The target is a BrnT family toxin from the Terrabacteria group.

Target sequence: MAHKIQVVYTEHLKRRLIFRRIPYSLPEEIFHQATERFYDYATMRHIAVMAVQYRGKRRWMMIAYDVFPDRVEIVTIHPIERKQIQQRLLSGRWIYE

Starting nanobody sequence: EVQLVESGGGLVQPGGSLTLSCAASGSTSSINATAWYRQAPGKKRELVAGIRSDGKTKYMDSVKGRFTISRDNAKNSVYLQMNSLRAEDTAVYYCAATANTTNEDDIDYWGQGTLVTVSS

Structure prediction before any mutation:
Amino acid sequence: MAHKIQVVYTEHLKRRLIFRRIPYSLPEEIFHQATERFYDYATMRHIAVMAVQYRGKRRWMMIAYDVFPDRVEIVTIHPIERKQIQQRLLSGRWIYE
Amino acid sequence: EVQLVESGGGLVQPGGSLTLSCAASGSTSSINATAWYRQAPGKKRELVAGIRSDGKTKYMDSVKGRFTISRDNAKNSVYLQMNSLRAEDTAVYYCAATANTTNEDDIDYWGQGTLVTVSS
């Protein structure tokens, strides 16, 4: 069987999950299941975006993460609007991966 | 709130050099990264170079080796040194910063732009 890359959360992400009342499992779910992925040239991090059910509403949620040889570190999570994604693509801040 | 003011644009001959400056004011401690973008008439805006708060940099391929981005934290300023300028570098150059706080989503701030014209 292929090895799964270990996913770890930064302390910043853990605090944000508590403060924003985001389910603890959600960032890892997005990392594994998202089909839209980008590279963010401003922060030099990878981005994954997925529609999720959050507090009874369907929301687009993004995560930002770093890739290392042995693990992925998820750094932050927050909602994002399709308009924001479009603007970042048009400006060249984000590129599709 | 962050405000960004670009300066240093102008008219230059092919092969010449210019230094662009981006001065930040306001809540500058929340800035995660600053980048230069450019937009030529009839073209879409494109990222030129970026610098992260920890000093990491990134460049678009067409400017590597010719342009250098740098930061002076004491002056809250980011610079773009542009060397070996070509006609295709003619554009309005925009400074942009991304900032967040612990409690807020990532926010983009934009300057108004500075024009660089490479005459040939």

All structures and outcomes here are computed, and none has been tested experimentally.

What happens when the binder takes K58→R in CDR2 with T98→R, N103→R and D108→S in CDR3? The variant ranks far lower, and the start remains the incumbent. No reliable pose emerges, so the new contacts are unknown. Originally, binder T98 hydrogen-bonds to target R93, and binder D108 forms salt bridges with target R88 and R93. Adding positive charge and removing an acid near these arginines plausibly causes repulsion.

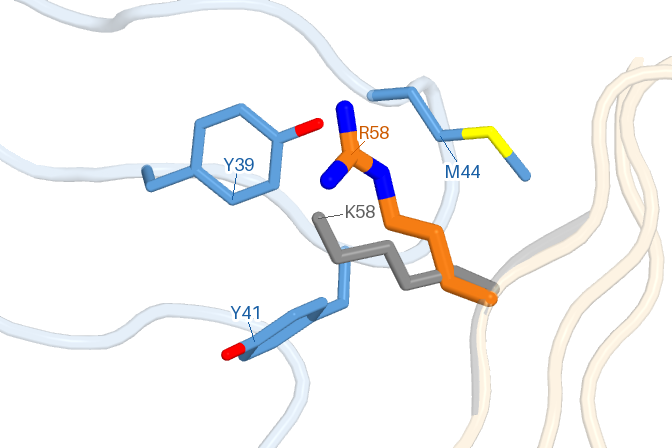
K58→R, overlaid on the earlier pose near target Y39, Y41 and M44, with the old side chain gray, the new one orange and target residues blue. Here and below, any dashes link polar atoms that lie close in one sampled model; the text counts only contacts that most of the models share.

What about K58→S with D105→H in CDR3? Predicted affinity increases greatly, making this the incumbent. Serine keeps lysine's contacts with target Y41 and M44 and adds a hydrogen bond to the Y41 backbone. Histidine gives up salt bridges to target R16 and R20, but stays against H78, reaches P79 and bonds to its backbone. The binder's framework L47 also gains a backbone hydrogen bond with target S91. These bonds may seat the binder better, though neither change can be credited alone.

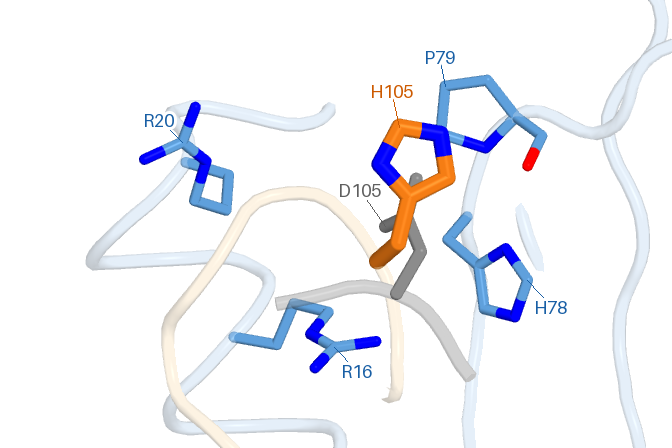
D105→H with target R16, R20, H78 and P79.

How does E104→W in CDR3 fare? Predicted binding is reduced, so glutamate stays. Tryptophan spreads across target R16, R20, I22, Y54, M61, H78 and P79, but the salt bridge to target R59 goes, as does binder H105's bond to the target backbone. On this basic surface, complementary charge seems worth more than bulk.

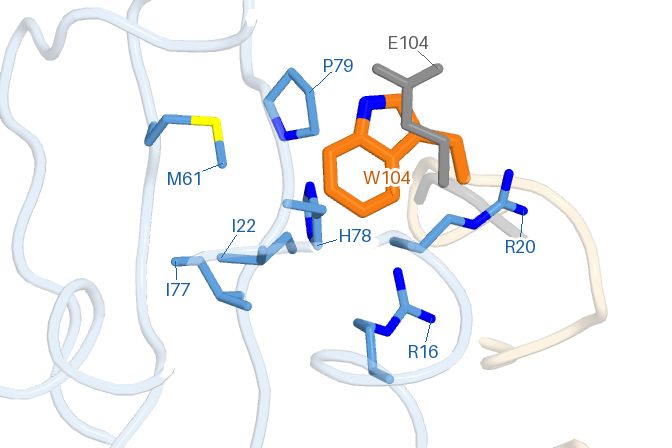
E104→W among target R16, R20, I22, M61, H78 and P79.

What does N32→D do in CDR1? The modelled interaction gets stronger, and the change is kept. Asparagine only grazes target T43, whereas the similarly sized aspartate forms a salt bridge with target R45. That pairing probably explains the gain, even though binder E104 loses its bridge to target R59.

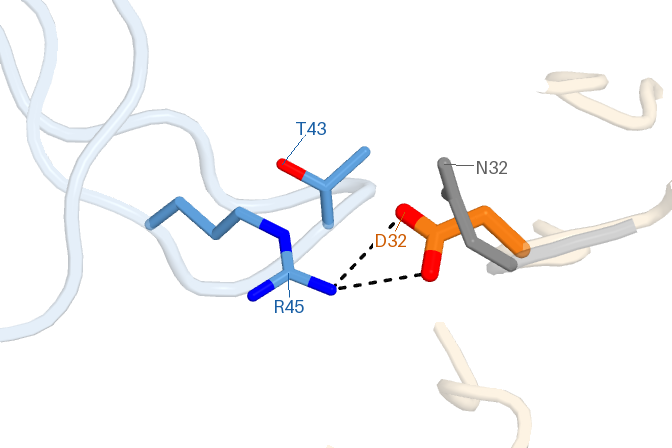
N32→D beside target T43 and R45.

Where does a round combining S53→N and S58→N in CDR2 with N103→I and E104→R in CDR3 land? It ranks lower and is dropped. Binder position 53 has no lasting contact either way, 58 keeps its contacts, and isoleucine meets target F19. Arginine at 104 forfeits the glutamate's current hydrogen bond to target Y54 and salt bridge to R55. The charge reversal is the likeliest cause, though it is not isolated.

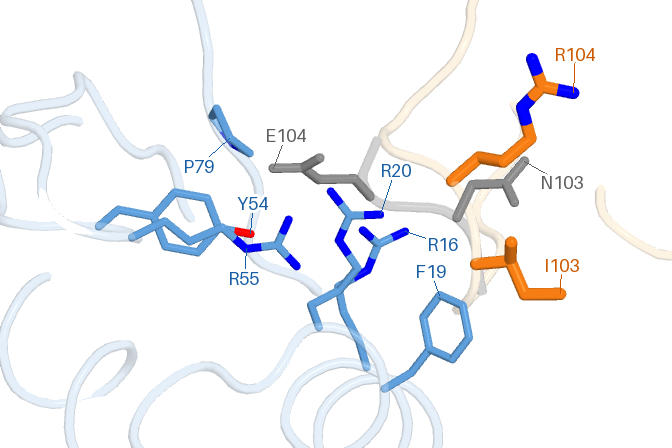
E104→R and N103→I with target R16, F19, R20, Y54, R55 and P79.

Does H105→Y make a difference? Predicted binding is essentially unchanged, and histidine stays. Both rings rest against target H78 and P79, so the larger one appears to add little.

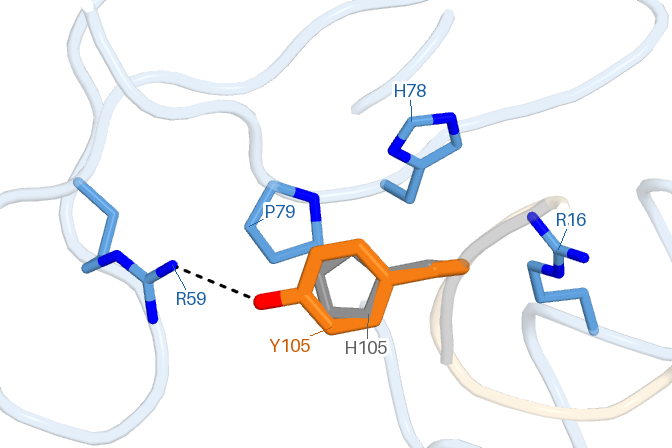
H105→Y near target R16, R59, H78 and P79.

And H105→E, together with T57→V in CDR2? The pair ranks about level with the incumbent, which stands. Either residue at binder position 57 merely brushes target M44, while glutamate preserves the contacts with target H78 and P79. Since an acid is tolerated at 105, the earlier gain is unlikely to have come simply from removing aspartate's charge.

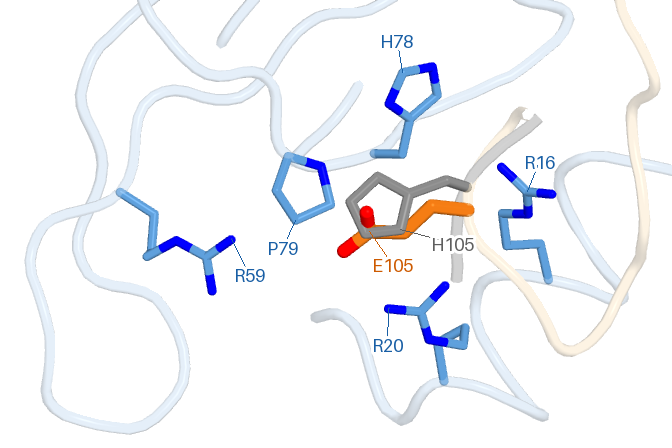
H105→E near target R16, R20, R59, H78 and P79.

What follows from T102→V in CDR3? Predicted affinity holds steady, and the change is not adopted. Valine keeps threonine's contact with target F19 and adds R15, but a backbone hydrogen bond to target R20 disappears, apparently an even trade.

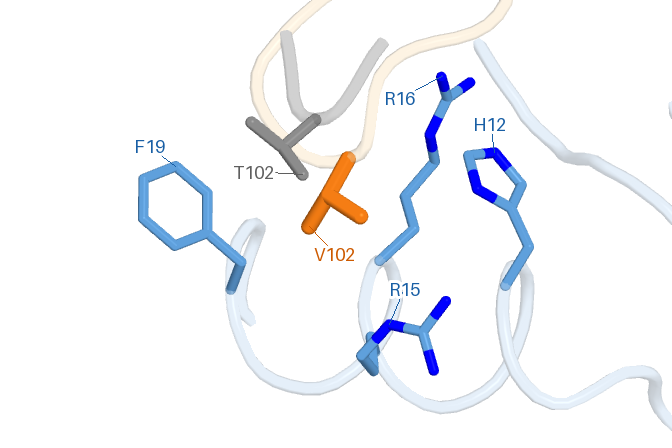
T102→V with target H12, R15, R16 and F19.

How does T98→S, earlier in CDR3, compare? It is computed to be neutral, so threonine remains. Losing the methyl group loosens contact with target T43, while binder E104 picks up contact with target R20. That methyl seems to contribute little.

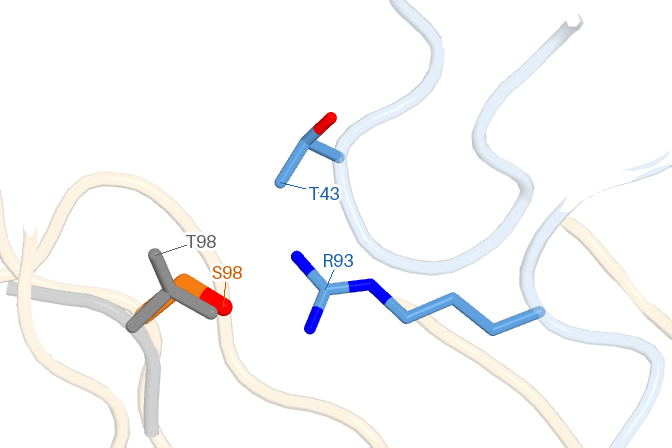
T98→S beside target T43 and R93.

What if CDR3 takes N100→L, T102→Y, N103→E and H105→Q at once? Predicted binding is improved, and all four enter the incumbent. Leucine extends beyond target H12 to V75 and T76. Tyrosine lies along target H12, R15, R16 and F19 on a helix, hydrogen-bonding to H12. Position 103 keeps its backbone bond to target R16. Glutamine stays against target H78 and hydrogen-bonds to Q84 and the P79 backbone, and binder E104 regains its bridge to target R59. Closer packing and new polar bonds may both help, but their shares cannot be separated.

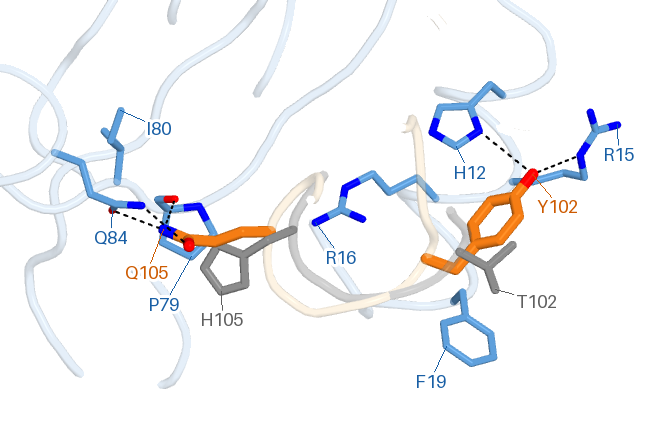
H105→Q and T102→Y with target H12, R15, R16, F19, P79 and Q84.

What comes of T57→W with E103→S? The modelled interaction is about as strong as before, and neither is kept. Even tryptophan at 57 only skims target M44, and position 103 bonds to target R16 through its backbone, which serine supplies equally well.

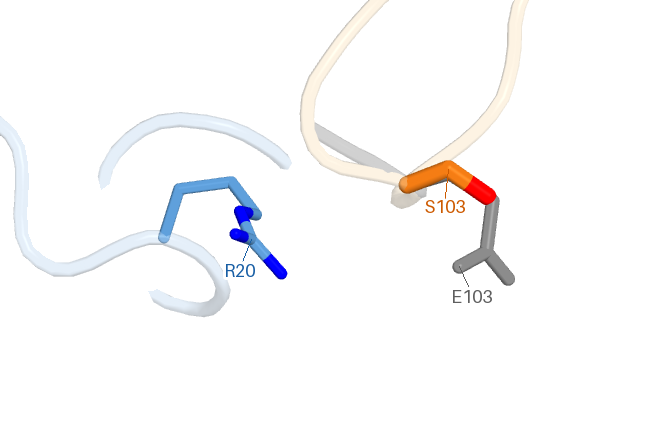
E103→S near target R20.

How does lengthening a CDR3 acid, D108→E, affect the ranking? It hardly moves, so aspartate stays. Aspartate pairs with target R88 and R93, glutamate with R93 alone, and binder T98 loses its hydrogen bond to that arginine. Keeping a negative charge nearby may be enough.

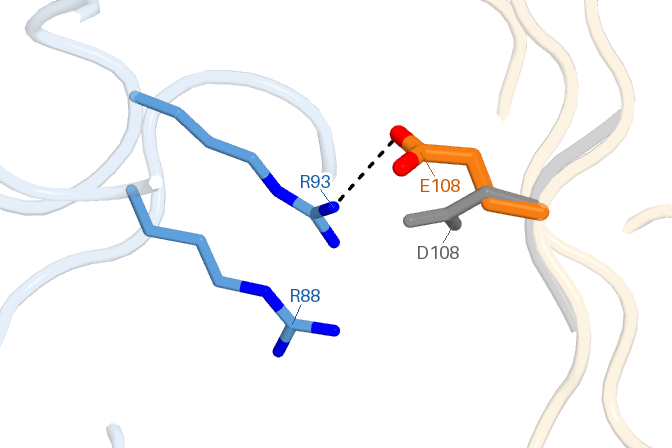
D108→E beside target R88 and R93.

What is the effect of A33→L in CDR1, I51→A and S58→I in CDR2, and E104→D in CDR3? Predicted affinity decreases sharply, and the incumbent stands. Isoleucine at 58 lacks the hydroxyl that bonded to target Y41, and the shorter acid at 104 pairs with target R20 instead of R59. Alanine at 51 loses only marginal contacts. Leucine at 33 presses on target A42 and T43, while binder A35 and L47 lose A42, and L47 loses its backbone bond to target S91. Added bulk may lever this face away, though no single change can be blamed.

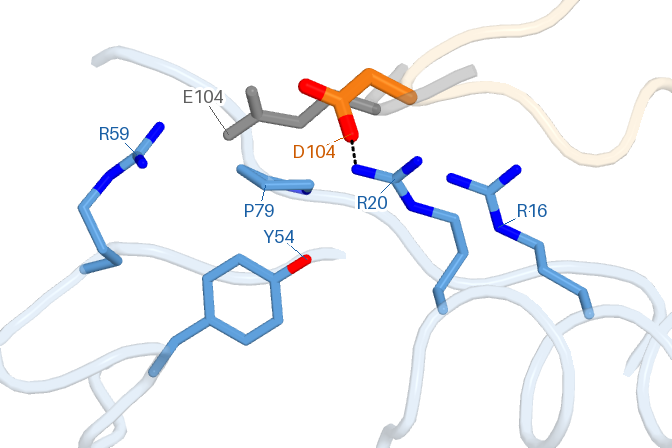
E104→D with target R16, R20, Y54, R59 and P79.

What does swapping a hydroxyl for a methyl, T98→V, do? Predicted binding is about the same, and threonine is retained. Valine still touches target T43 but cannot hydrogen-bond to R93, which suggests that this bond is dispensable.

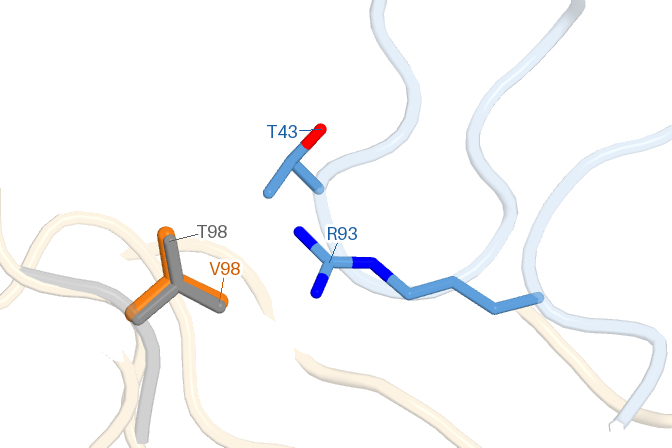
T98→V beside target T43 and R93.

How does a round with R52→Q and K56→W in CDR2 and E104→Q and D106→Q in CDR3 turn out? It is computed to be strongly unfavorable and is discarded, with no dependable pose to inspect. In the incumbent, binder R52 bonds to the backbone of target T43 and M44 and pairs with D66, while binder K56 lies on target M44. Binder E104 pairs with target R59, and binder D106 hydrogen-bonds to target T76. Disturbing so many polar anchors together plausibly explains the fall.

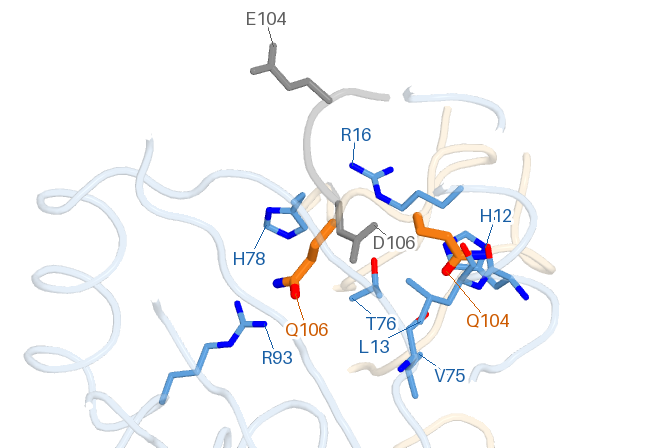
E104→Q and D106→Q, overlaid on the earlier pose near target H12, R16, T76, H78 and R93.

Does Y102→I shift the result? It ranks about the same, and tyrosine stays. Isoleucine holds on to target F19 but loses H12, R15 and R16. The contacts do not explain why this costs so little, but the result argues against crediting tyrosine alone for the earlier gain.

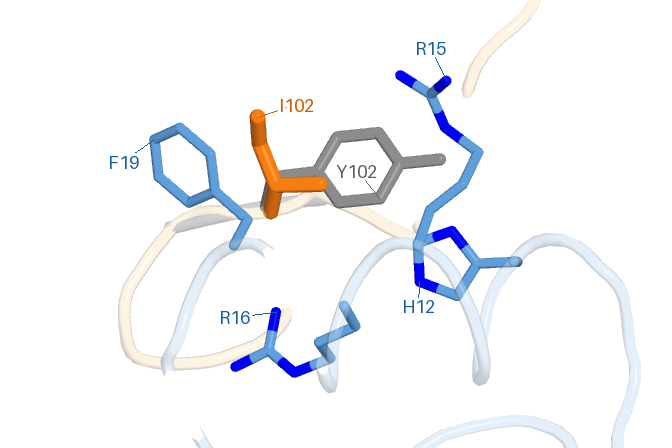
Y102→I with target H12, R15, R16 and F19.

The best design overall carries N32→D, K58→S, N100→L, T102→Y, N103→E and D105→Q. It ranks far higher than the start, with a confidently predicted interface.

Final sequence: EVQLVESGGGLVQPGGSLTLSCAASGSTSSIDATAWYRQAPGKKRELVAGIRSDGKTSYMDSVKGRFTISRDNAKNSVYLQMNSLRAEDTAVYYCAATALTYEEQDIDYWGQGTLVTVSS

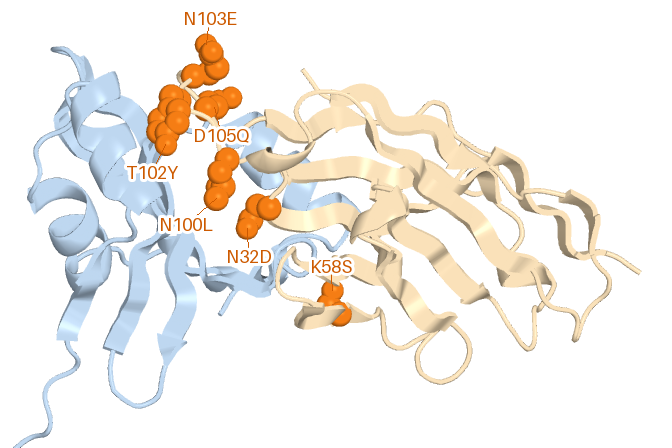
The final complex, with the target pale blue, the binder pale orange and side chains that differ from the start as orange spheres.

Against this target, the predictions favor acids facing its arginines: binder D32 at target R45, binder E104 at target R59, and either acid at 108 near target R93. Single changes support the first two most directly. Evidence from combined changes favors small residues at binder 33 and 58 against the target's Y41–M44 stretch, keeping binder R52 and D106, and leucine at 100 against target V75 and T76. Binder 105 suits a side chain that reaches target H78 and P79, and 102 one that touches target F19. Binder 57 and 103 are permissive, and 98 accepts serine, threonine or valine. The predictions disfavor adding positive charge to CDR3, trading binder E104 for bulk, crowding target A42 and T43, and removing several polar anchors at once.